The target was a bacterial HAD family hydrolase.

Target sequence: MREWSWNMIKAVIFDLDDTLTPEMQYVESGYRHVASVLEELILSVRGEAVLTKEEIFTRLMLLFRENNKRVFNRLFESYHLKFELMDVQALVEEYRNHEPDIFYYKEVKEVLLQLRQKKMKLGIITDGPAIAQKKKLEALEAFQDFDKIIVTDELGRDYWKPNGKSFQLMARDLGVDYREMVYVGDNPEKDFYIQKIYPIHTVRVEREEGVYKNSLYLEGVREMYKISSLDKLPGLLSHME

Starting minibinder sequence: MKKYLLSLVEKYDDKDELLKAIREVLPKFISSDRLDRVMKLFDKSEAYKPLISFFIRWMFAGEDDDEKNN

Structure prediction before any mutation:
């Protein structure tokens, strides 16, 4: 077994969703917006409030928790409303373009401060539709907290994780070797496979409410280290335990 | 009618021109209150064309079936 020296680490790169900010906060924020939009559309079409935004929101949350696929389709079906594919797409656009009411996990700001005190370069590599991810980053004011942020969708859909291009660009722009980088994520399907492409250290933060916490590892490739909270990250980086 | 209003969405590239054109037609079908609310909704939307088209399809649901048969 090879042991890595943590005192070589110069850059810490984070996933966004369920790593720095709860994905469920974003989902709730987006569904409150969509519910408000649907309430207005129904009132305007029918001339009376047949469904309230709170009723619509509650239904959206129930549907999402049952299955996170085709939620708007299933919403219309559950209310016996006629719809076309373009109607669903209109709501998807409203969801992606809304101004999110989201926050970092409570420990994040202090952890970033501690890493800065250790002279670490800080980055984000995140997948998802570019519009949605940029709205999240703006709402969090993340640009003031990180040296480099890569939204992989801006490179193209083919460059989402586990593609290594975003990690290559991150290493170049931060001026560090791959062996000096740690990637911190939550999603076993795509966050840890990078260690098979580049000699980048990987850490899984286990989030109890993580959307993908029970997903299978891509080709069985596991993280090198696992932590229950980001507040354990500075200690991990300082010591080989 | 549904086809006409949807053609306006395709015709206008400028948001303010589209909303103005729609405001000239819709008072025949909805009250002043409802029109003001829905126009405000469209004005705030970044992806307003899909949203307007969605509204038109809902407001005039059923017209397509008749036109396909004629």
């Amino acid at each position: 077994m090879r042991e890595w020296s943590w005192n070589m680490i110069k850059a810490v790169i984070f996933d966004l969703d369920d790593t720095l900010t709860p994905e469920m906060q974003y989902v709730e924020s987006g569904y409150r917006h969509v519910a408000s939009v649907l309430e207005e559309l129904i009132l305007s079409v029918r001339g009376e409030a047949v469904l309230t935004k709170e009723e619509i929101f509650t239904r959206l949350m129930l549907l999402f928790r049952e299955n996170n696929k085709r939620v708007f389709n299933r919403l219309f079906e559950s209310y016996h409303l006629k719809f076309e594919l373009m109607d669903v797409q209109a709501l998807v656009e409203e969801y992606r373009n809304h101004e999110p009411d989201i926050f970092y996990y409570k420990e994040v700001k202090e952890v970033l401060l501690q890493l800065r005190q250790k002279k670490m370069k800080l980055g984000i590599i995140t997948d998802g539709p570019a519009i949605a991810q940029k709205k999240k980053l703006e709402a969090l004011e993340a640009f003031q907290d990180f040296d480099k942020i890569i939204v992989t969708d801006e490179l193209g859909r083919d460059y989402w994780k586990p593609n290594g291009k975003s990690f290559q660009l991150m290493a170049r722009d931060l001026g560090v070797d791959y062996r000096e980088m740690v990637y911190v994520g939550d999603n076993p399907e795509k966050d840890f496979y990078i260690q098979k492409i580049y000699p980048i250290h990987t850490v899984r933060v286990e989030r109890e409410e993580g959307v993908y916490k029970n997903s299978l590892y891509l080709e069985g490739v596991r993280e090198m280290y696992k932590i229950s909270s980001l507040d354990k990250l500075p200690g991990l980086l300082s010591h080989m335990e | 009618m549904k086809k006409y209003l949807l053609s306006l969405v395709e015709k206008y590239d400028d948001k303010d021109e589209l909303l103005k054109a729609i405001r000239e037609v819709l008072p025949k079908f909805i009250s002043s209150d409802r029109l003001d609310r829905v126009m405000k909704l469209f004005d705030k939307s970044e992806a307003y064309k899909p949203l307007i088209s969605f509204f038109i399809r809902w407001m005039f649901a059923g017209e397509d079936d008749d036109e396909k048969n004629n």

All structures and changes in binding described here came from computer prediction, not from laboratory measurement.

## Candidate 1: P50W and R57A

With P50W and R57A, the binder was predicted to bind far more weakly than the starting design, the first incumbent. Binder Pro50, in helix 4, had rested against target Ala90, while Arg57 had formed salt bridges with target Glu84 and Asp87. The candidate could not be placed reliably on the target. Crowding by tryptophan, loss of the charge pairing, or both may have been responsible.

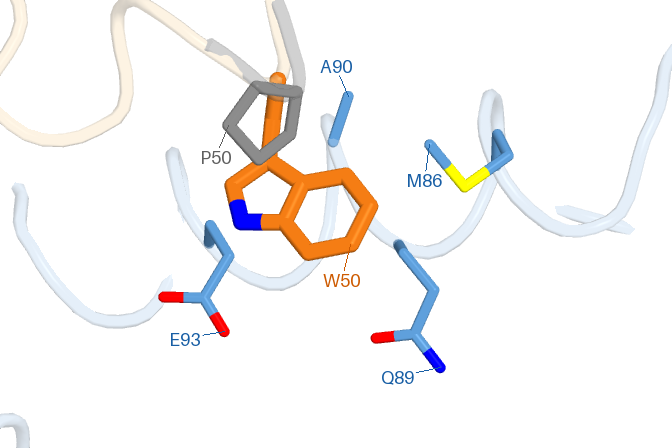
P50W beside target Met86, Gln89, Ala90 and Glu93, with the old side chain gray, the new one orange and target residues blue. Dashes in these pictures mark polar contacts in a single prediction; the discussion ignores those that don't recur across predictions.

## Candidate 2: L51R and F55M

L51R with F55M was predicted to diminish binding sharply. Both positions lay in helix 4, where Leu51 had contacted target Val37 and Glu94, and Phe55 had covered target Leu41, Ser44 and Val45. No dependable complex emerged. Arginine's charge may have been costly beside the nonpolar valine, though the two replacements could not be judged separately.

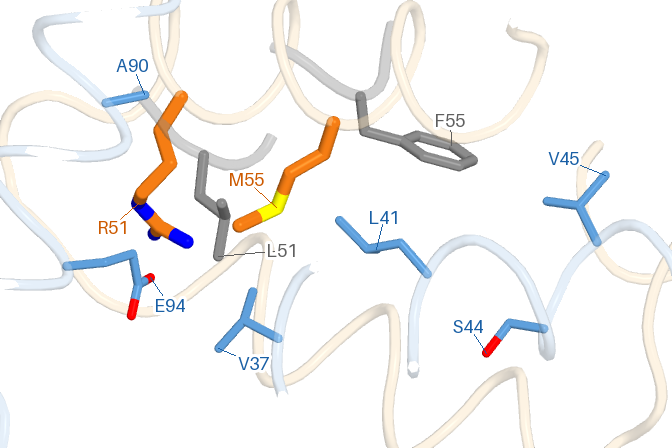
L51R and F55M near target Val37, Leu41, Val45 and Glu94.

## Candidate 3: L51V and F55Y

Predicted binding was much weaker with L51V and F55Y, and the binder's placement became uncertain. Both replacements looked conservative, but valine has less reach than leucine toward target Val37, and tyrosine adds a hydroxyl that may have lacked a partner near target Leu41 and Val45.

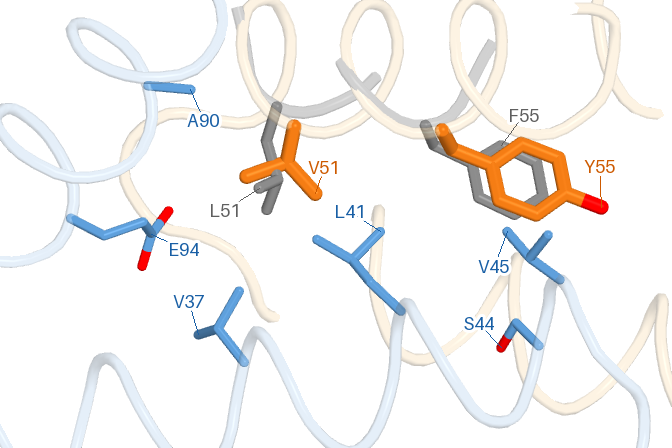
L51V and F55Y with target Val37, Leu41, Ser44 and Val45.

## Candidate 4: L51K and F54H

The replacements L51K and F54H were predicted to be severely damaging. Phe54, in helix 4, had nestled among target Leu38, Leu41, Phe76, Asp87, Ala90 and Leu91, a largely hydrophobic pocket. The new arrangement was too uncertain to interpret, but burying polar side chains in place of two greasy ones would be expected to cost binding energy.

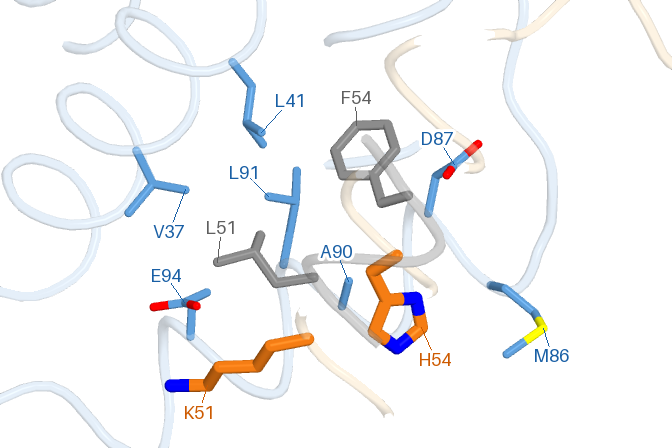
L51K and F54H amid target Val37, Leu41, Asp87, Ala90 and Leu91.

## Candidate 5: I30L and P50G

I30L and P50G were predicted to be tolerated, leaving binding about the same and the incumbent in place. At loop position 30, leucine only grazed target Ser44, as isoleucine had. Gly50 gave up most of proline's contact with target Ala90, and binder Phe54 lost touch with that residue too, so these contacts appeared dispensable.

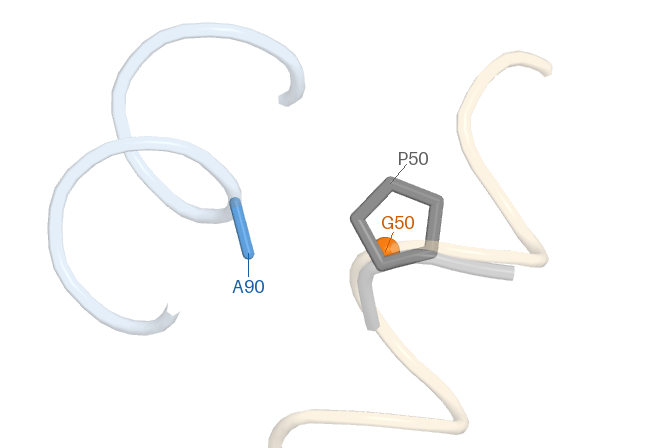
P50G next to target Ala90.

## Candidate 6: V38K and L51R

Carrying V38K and L51R, the candidate was predicted to bind much more weakly, with no trustworthy position on the target. Val38, in helix 3, had leaned against target Ser44. Both replacements put long, charged side chains where compact nonpolar ones had sat. Leu51 was a recurring suspect, although it had never been changed alone.

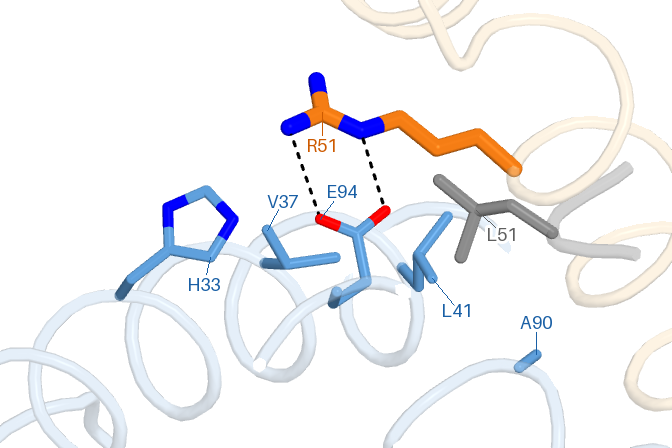
L51R near target His33, Val37, Leu41, Ala90 and Glu94.

## Candidate 7: L41F and F55G

L41F plus F55G was predicted to diminish binding greatly. Binder Leu41, in helix 3, had met target Val37, Glu40 and Leu41, and binder Phe55 had shared that target leucine. No convincing complex formed. Glycine removed a whole hydrophobic side chain and tends to destabilize helices, and the larger residue at position 41 may have fitted poorly.

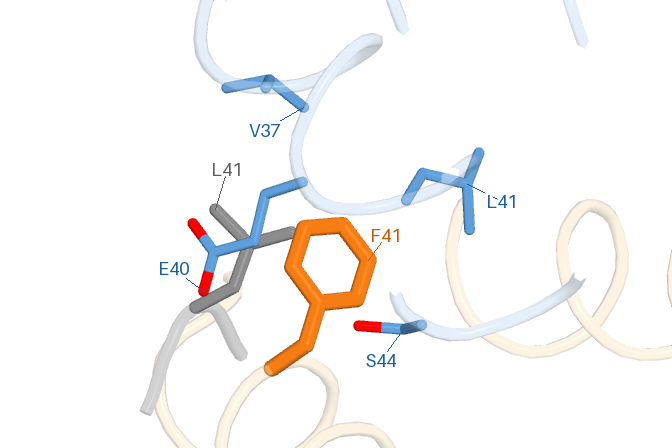
Binder L41F facing target Val37, Glu40, Leu41 and Ser44.

## Candidate 8: R37Y and F55L

Predicted binding was essentially unchanged by R37Y and F55L, and neither was kept. Arg37, in helix 3, had formed a salt bridge with target Glu40, which tyrosine only brushed. Binder Arg34 took over that bridge, perhaps compensating, while giving up hydrogen bonds to the backbone of target Ser44 and Val45. Leu55 retained only the contact with target Leu41, suggesting that an aromatic ring was unnecessary here.

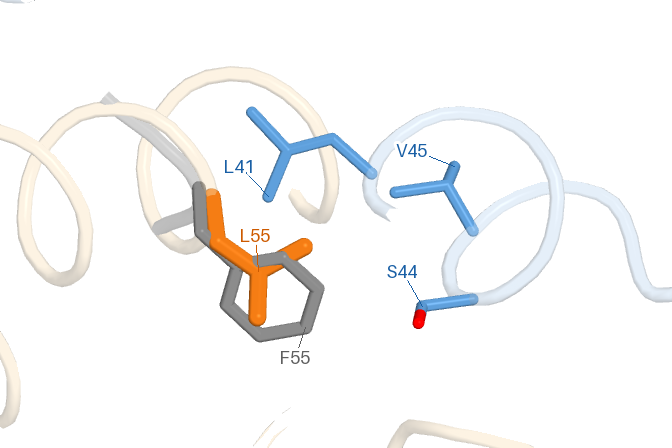
F55L beside target Leu41, Ser44 and Val45.

## Candidate 9: R37S and A47V

R37S and A47V were predicted to be roughly neutral, so the incumbent stayed. Ser37 lost the salt bridge to target Glu40, and binder Arg34 again lost its backbone hydrogen bonds. In the loop before helix 4, Val47 kept alanine's contact with target Glu93 and also reached Glu94 and Asn97. Gains and losses may have cancelled, or neither may have mattered much.

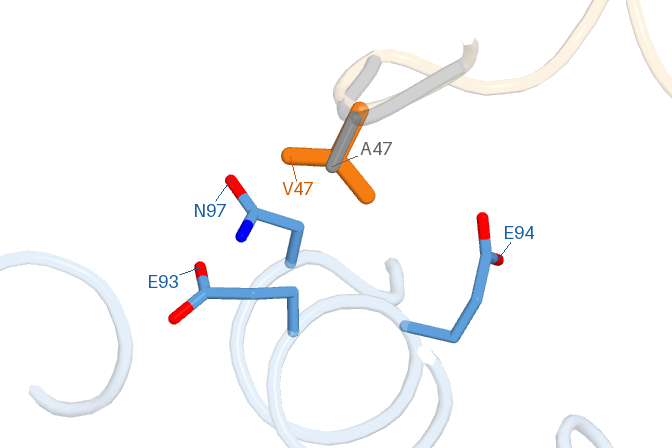
A47V against target Glu93, Glu94 and Asn97.

## Candidate 10: R34E and A47R

The pair R34E and A47R was predicted to be highly damaging. Arg34, in helix 3, had hydrogen-bonded to the target backbone at Ser44 and Val45. Glutamate cannot donate such bonds and might have been repelled by target Glu40, while arginine may have been too large for position 47. With the complex poorly defined, neither idea could be confirmed.

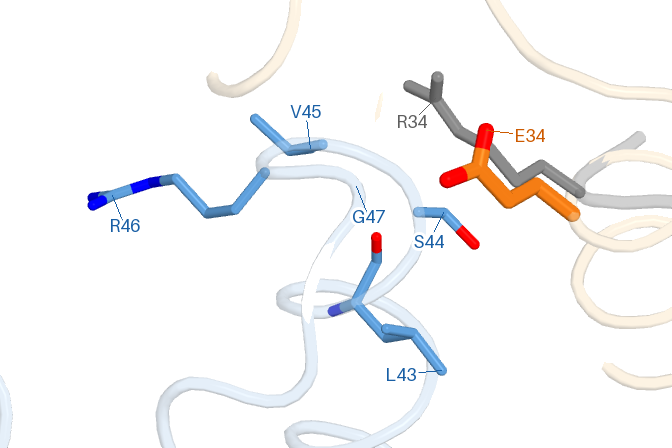
R34E alongside the target loop from Leu43 to Gly47.

## Candidate 11: D43A and F54M

With D43A and F54M, the candidate was predicted to bind more tightly, and it became the incumbent. Position 43, in helix 3, had no consistent target contact before or after. Met54 kept only phenylalanine's contact with target Asp87, so its own contacts did not explain the gain.

Binder Trp58, in helix 4, now lay against target Leu38 and Phe76, formerly neighbors of Phe54, so the flexible methionine may have let it settle into the pocket. Alternatively, alanine may have steadied helix 3 or helped by removing a negative charge from a binder facing an acidic surface.

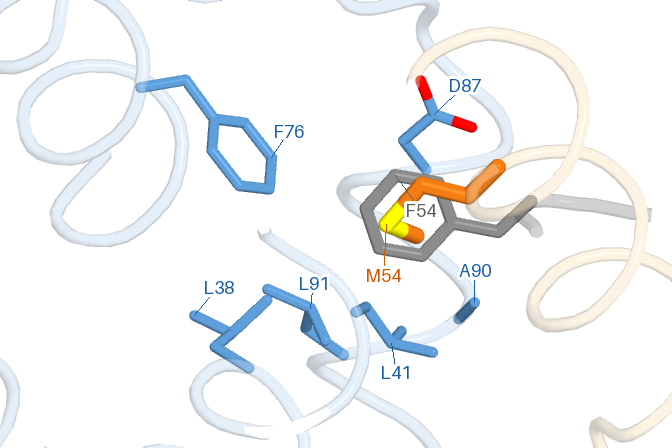
F54M among target Leu38, Leu41, Phe76, Asp87, Ala90 and Leu91.

## Candidate 12: S45N and M54Y

Against the new incumbent, S45N and M54Y gave far weaker predicted binding and no reliable placement. Ser45, in the loop between helices 3 and 4, had hydrogen-bonded to target Glu94, and asparagine may not have matched its geometry. Tyrosine, like histidine earlier, brought a polar ring to the hydrophobic pocket by position 54.

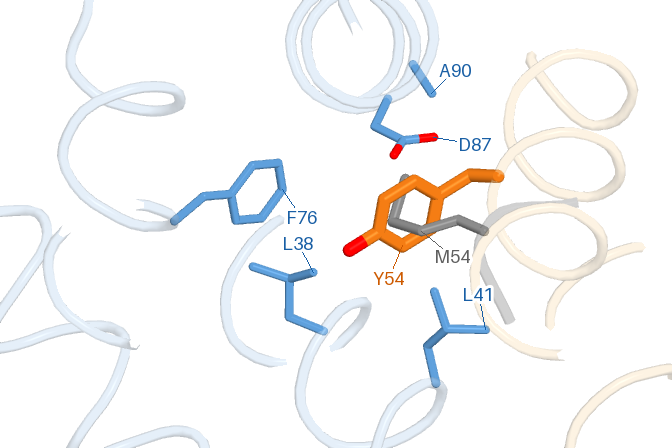
M54Y near target Leu38, Leu41, Phe76, Asp87 and Ala90.

## Candidate 13: R37A and M59L

R37A and M59L were predicted to be tolerated, without enough change to displace the incumbent. Ala37 still touched target Glu40 but could not form a salt bridge, further evidence that Arg37 was expendable. Leu59, in helix 4, contacted target Val45 where methionine had met Leu43, and binder Trp58 gained a hydrogen bond to target Asp87.

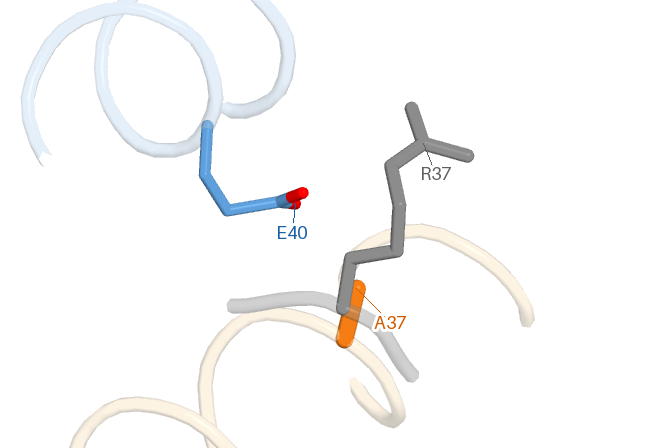
R37A opposite target Glu40.

## Candidate 14: E46R and L51P

E46R with L51P was predicted to diminish binding steeply. Loop residue Glu46 had only skimmed the target, whereas Arg46 formed a salt bridge with target Glu99 but also approached the like-charged Lys135. Pro51 kept the contact with target Glu94 and lost Val37, and binder Ala47 left target Glu93. Proline may have distorted helix 4 as well as removing a hydrophobic contact.

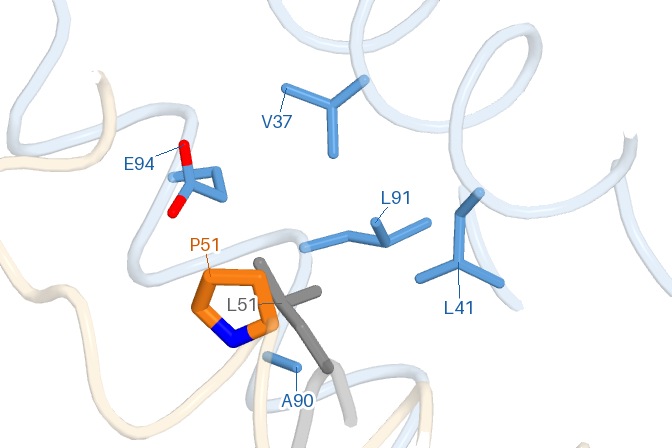
L51P with target Val37, Leu41, Ala90, Leu91 and Glu94.

## Candidate 15: R34M and L41A

Predicted binding was much weaker after R34M and L41A. In the incumbent, Arg34 had hydrogen-bonded to the backbone of target Glu40, while methionine simply lay against target Leu43, Ser44 and Gly47. Binder Ala41 no longer reached target Val37 or Glu40. Helix 3 had thus lost both a polar anchor and a hydrophobic one, and either could have accounted for the drop.

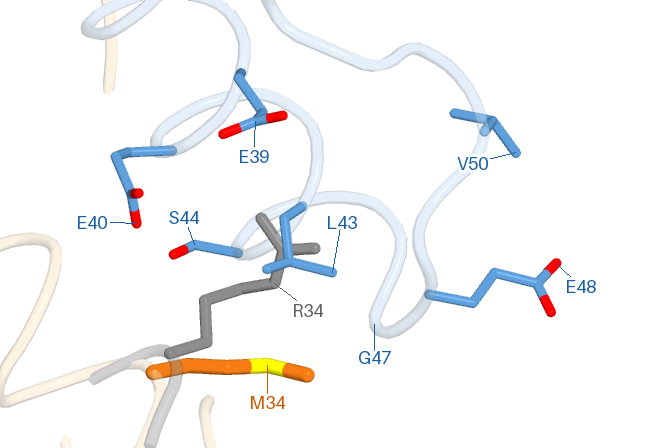
R34M near target Glu40, Leu43, Ser44 and Gly47.

## Candidate 16: S45N and A47G

The loop replacements S45N and A47G were predicted to be very damaging. Asn45 stayed beside target Glu94 but lacked serine's hydrogen bond. Gly47 lost alanine's contacts with target Ala90 and Glu93 and only grazed Glu94. The loop probably had less grip on the target and, with glycine, more freedom to move.

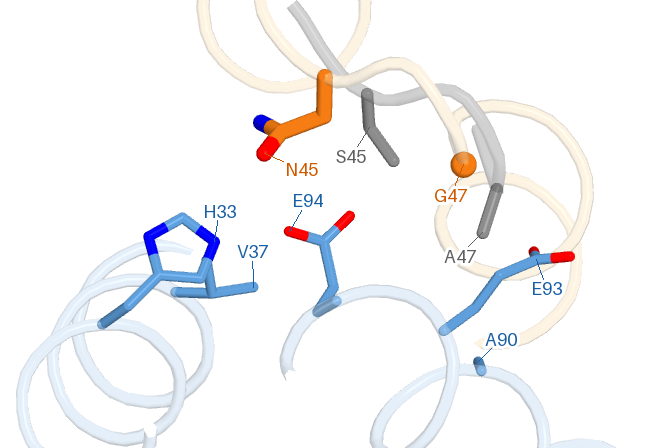
S45N and A47G facing target Ala90, Glu93 and Glu94.

## Candidate 17: E46Q and W58L

With E46Q and W58L, the binder was predicted to bind more weakly. Gln46 made firmer contact with target Asn97 than glutamate had. Trp58 had sat among target Leu38, Leu41, Ile42, Phe76 and Leu81 and hydrogen-bonded to the backbone of Lys82, but Leu58 only brushed target Leu41 and Val45. Losing the indole's broad surface and hydrogen bond donor seemed the likelier cause.

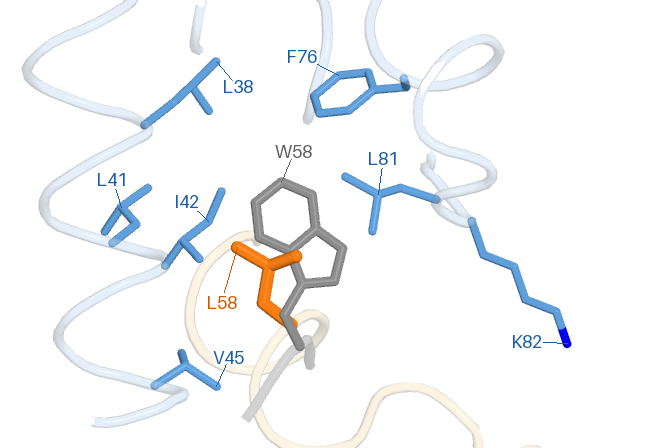
W58L among target Leu38, Leu41, Ile42, Phe76, Leu81 and Lys82.

## Candidate 18: F42W and R57K

F42W and R57K were predicted to boost binding, and both were carried forward. Trp42, in helix 3, contacted target Leu41 as phenylalanine had, perhaps covering it more fully. Lys57 preserved the salt bridges with target Glu84 and Asp87, and binder Arg34 gained a hydrogen bond to the backbone of target Gly47. These modest differences did not reveal which replacement helped.

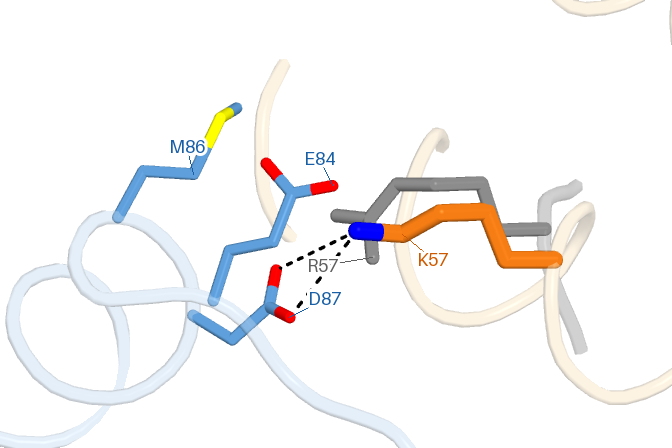
R57K with target Glu84, Met86 and Asp87.

## The final design and what the target favored

Candidate 18 was the best overall. It carried F42W, D43A, F54M and R57K and was predicted to bind far more tightly than the starting design, with a confidently modelled interface.

Final sequence: MKKYLLSLVEKYDDKDELLKAIREVLPKFISSDRLDRVMKLWAKSEAYKPLISMFIKWMFAGEDDDEKNN

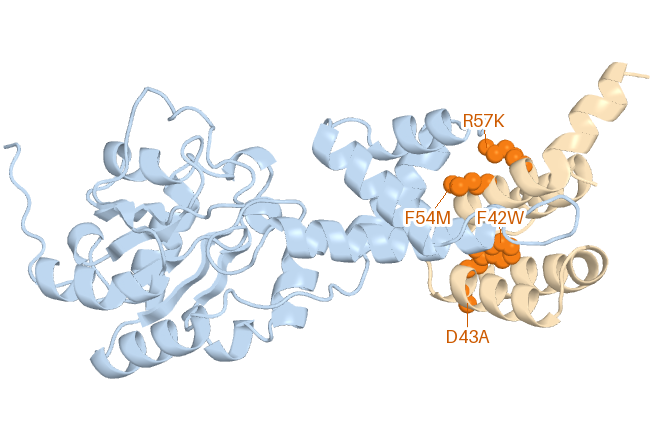
The final complex, with the target pale blue, the binder pale orange and side chains that differ from the start as orange spheres.

Because replacements always came in pairs, the preferences at individual positions remained inferences. The predictions favored a hydrophobic center, with binder Trp58 in the pocket around target Leu38, Ile42, Phe76 and Leu81, and binder Leu41, Trp42, Leu51 and Phe55 covering target Val37 and Leu41. Every candidate that changed Leu51 fared much worse. Methionine suited position 54, and leucine was an acceptable substitute at 55.

Around that center, the predictions favored arginine at binder position 34 for target Glu40 and the nearby backbone, serine at 45 to hydrogen-bond with target Glu94, alanine or valine at 47, and a positive charge at 57 for target Glu84 and Asp87. Alanine at 43 accompanied a gain, while positions 30, 37 and 59 appeared permissive and position 50 accepted glycine.

The predictions argued against charge or proline at 51, polar rings at 54, reversing the charge at 34, asparagine at 45, glycine at 47 or 55, and smaller side chains at 41 or 58.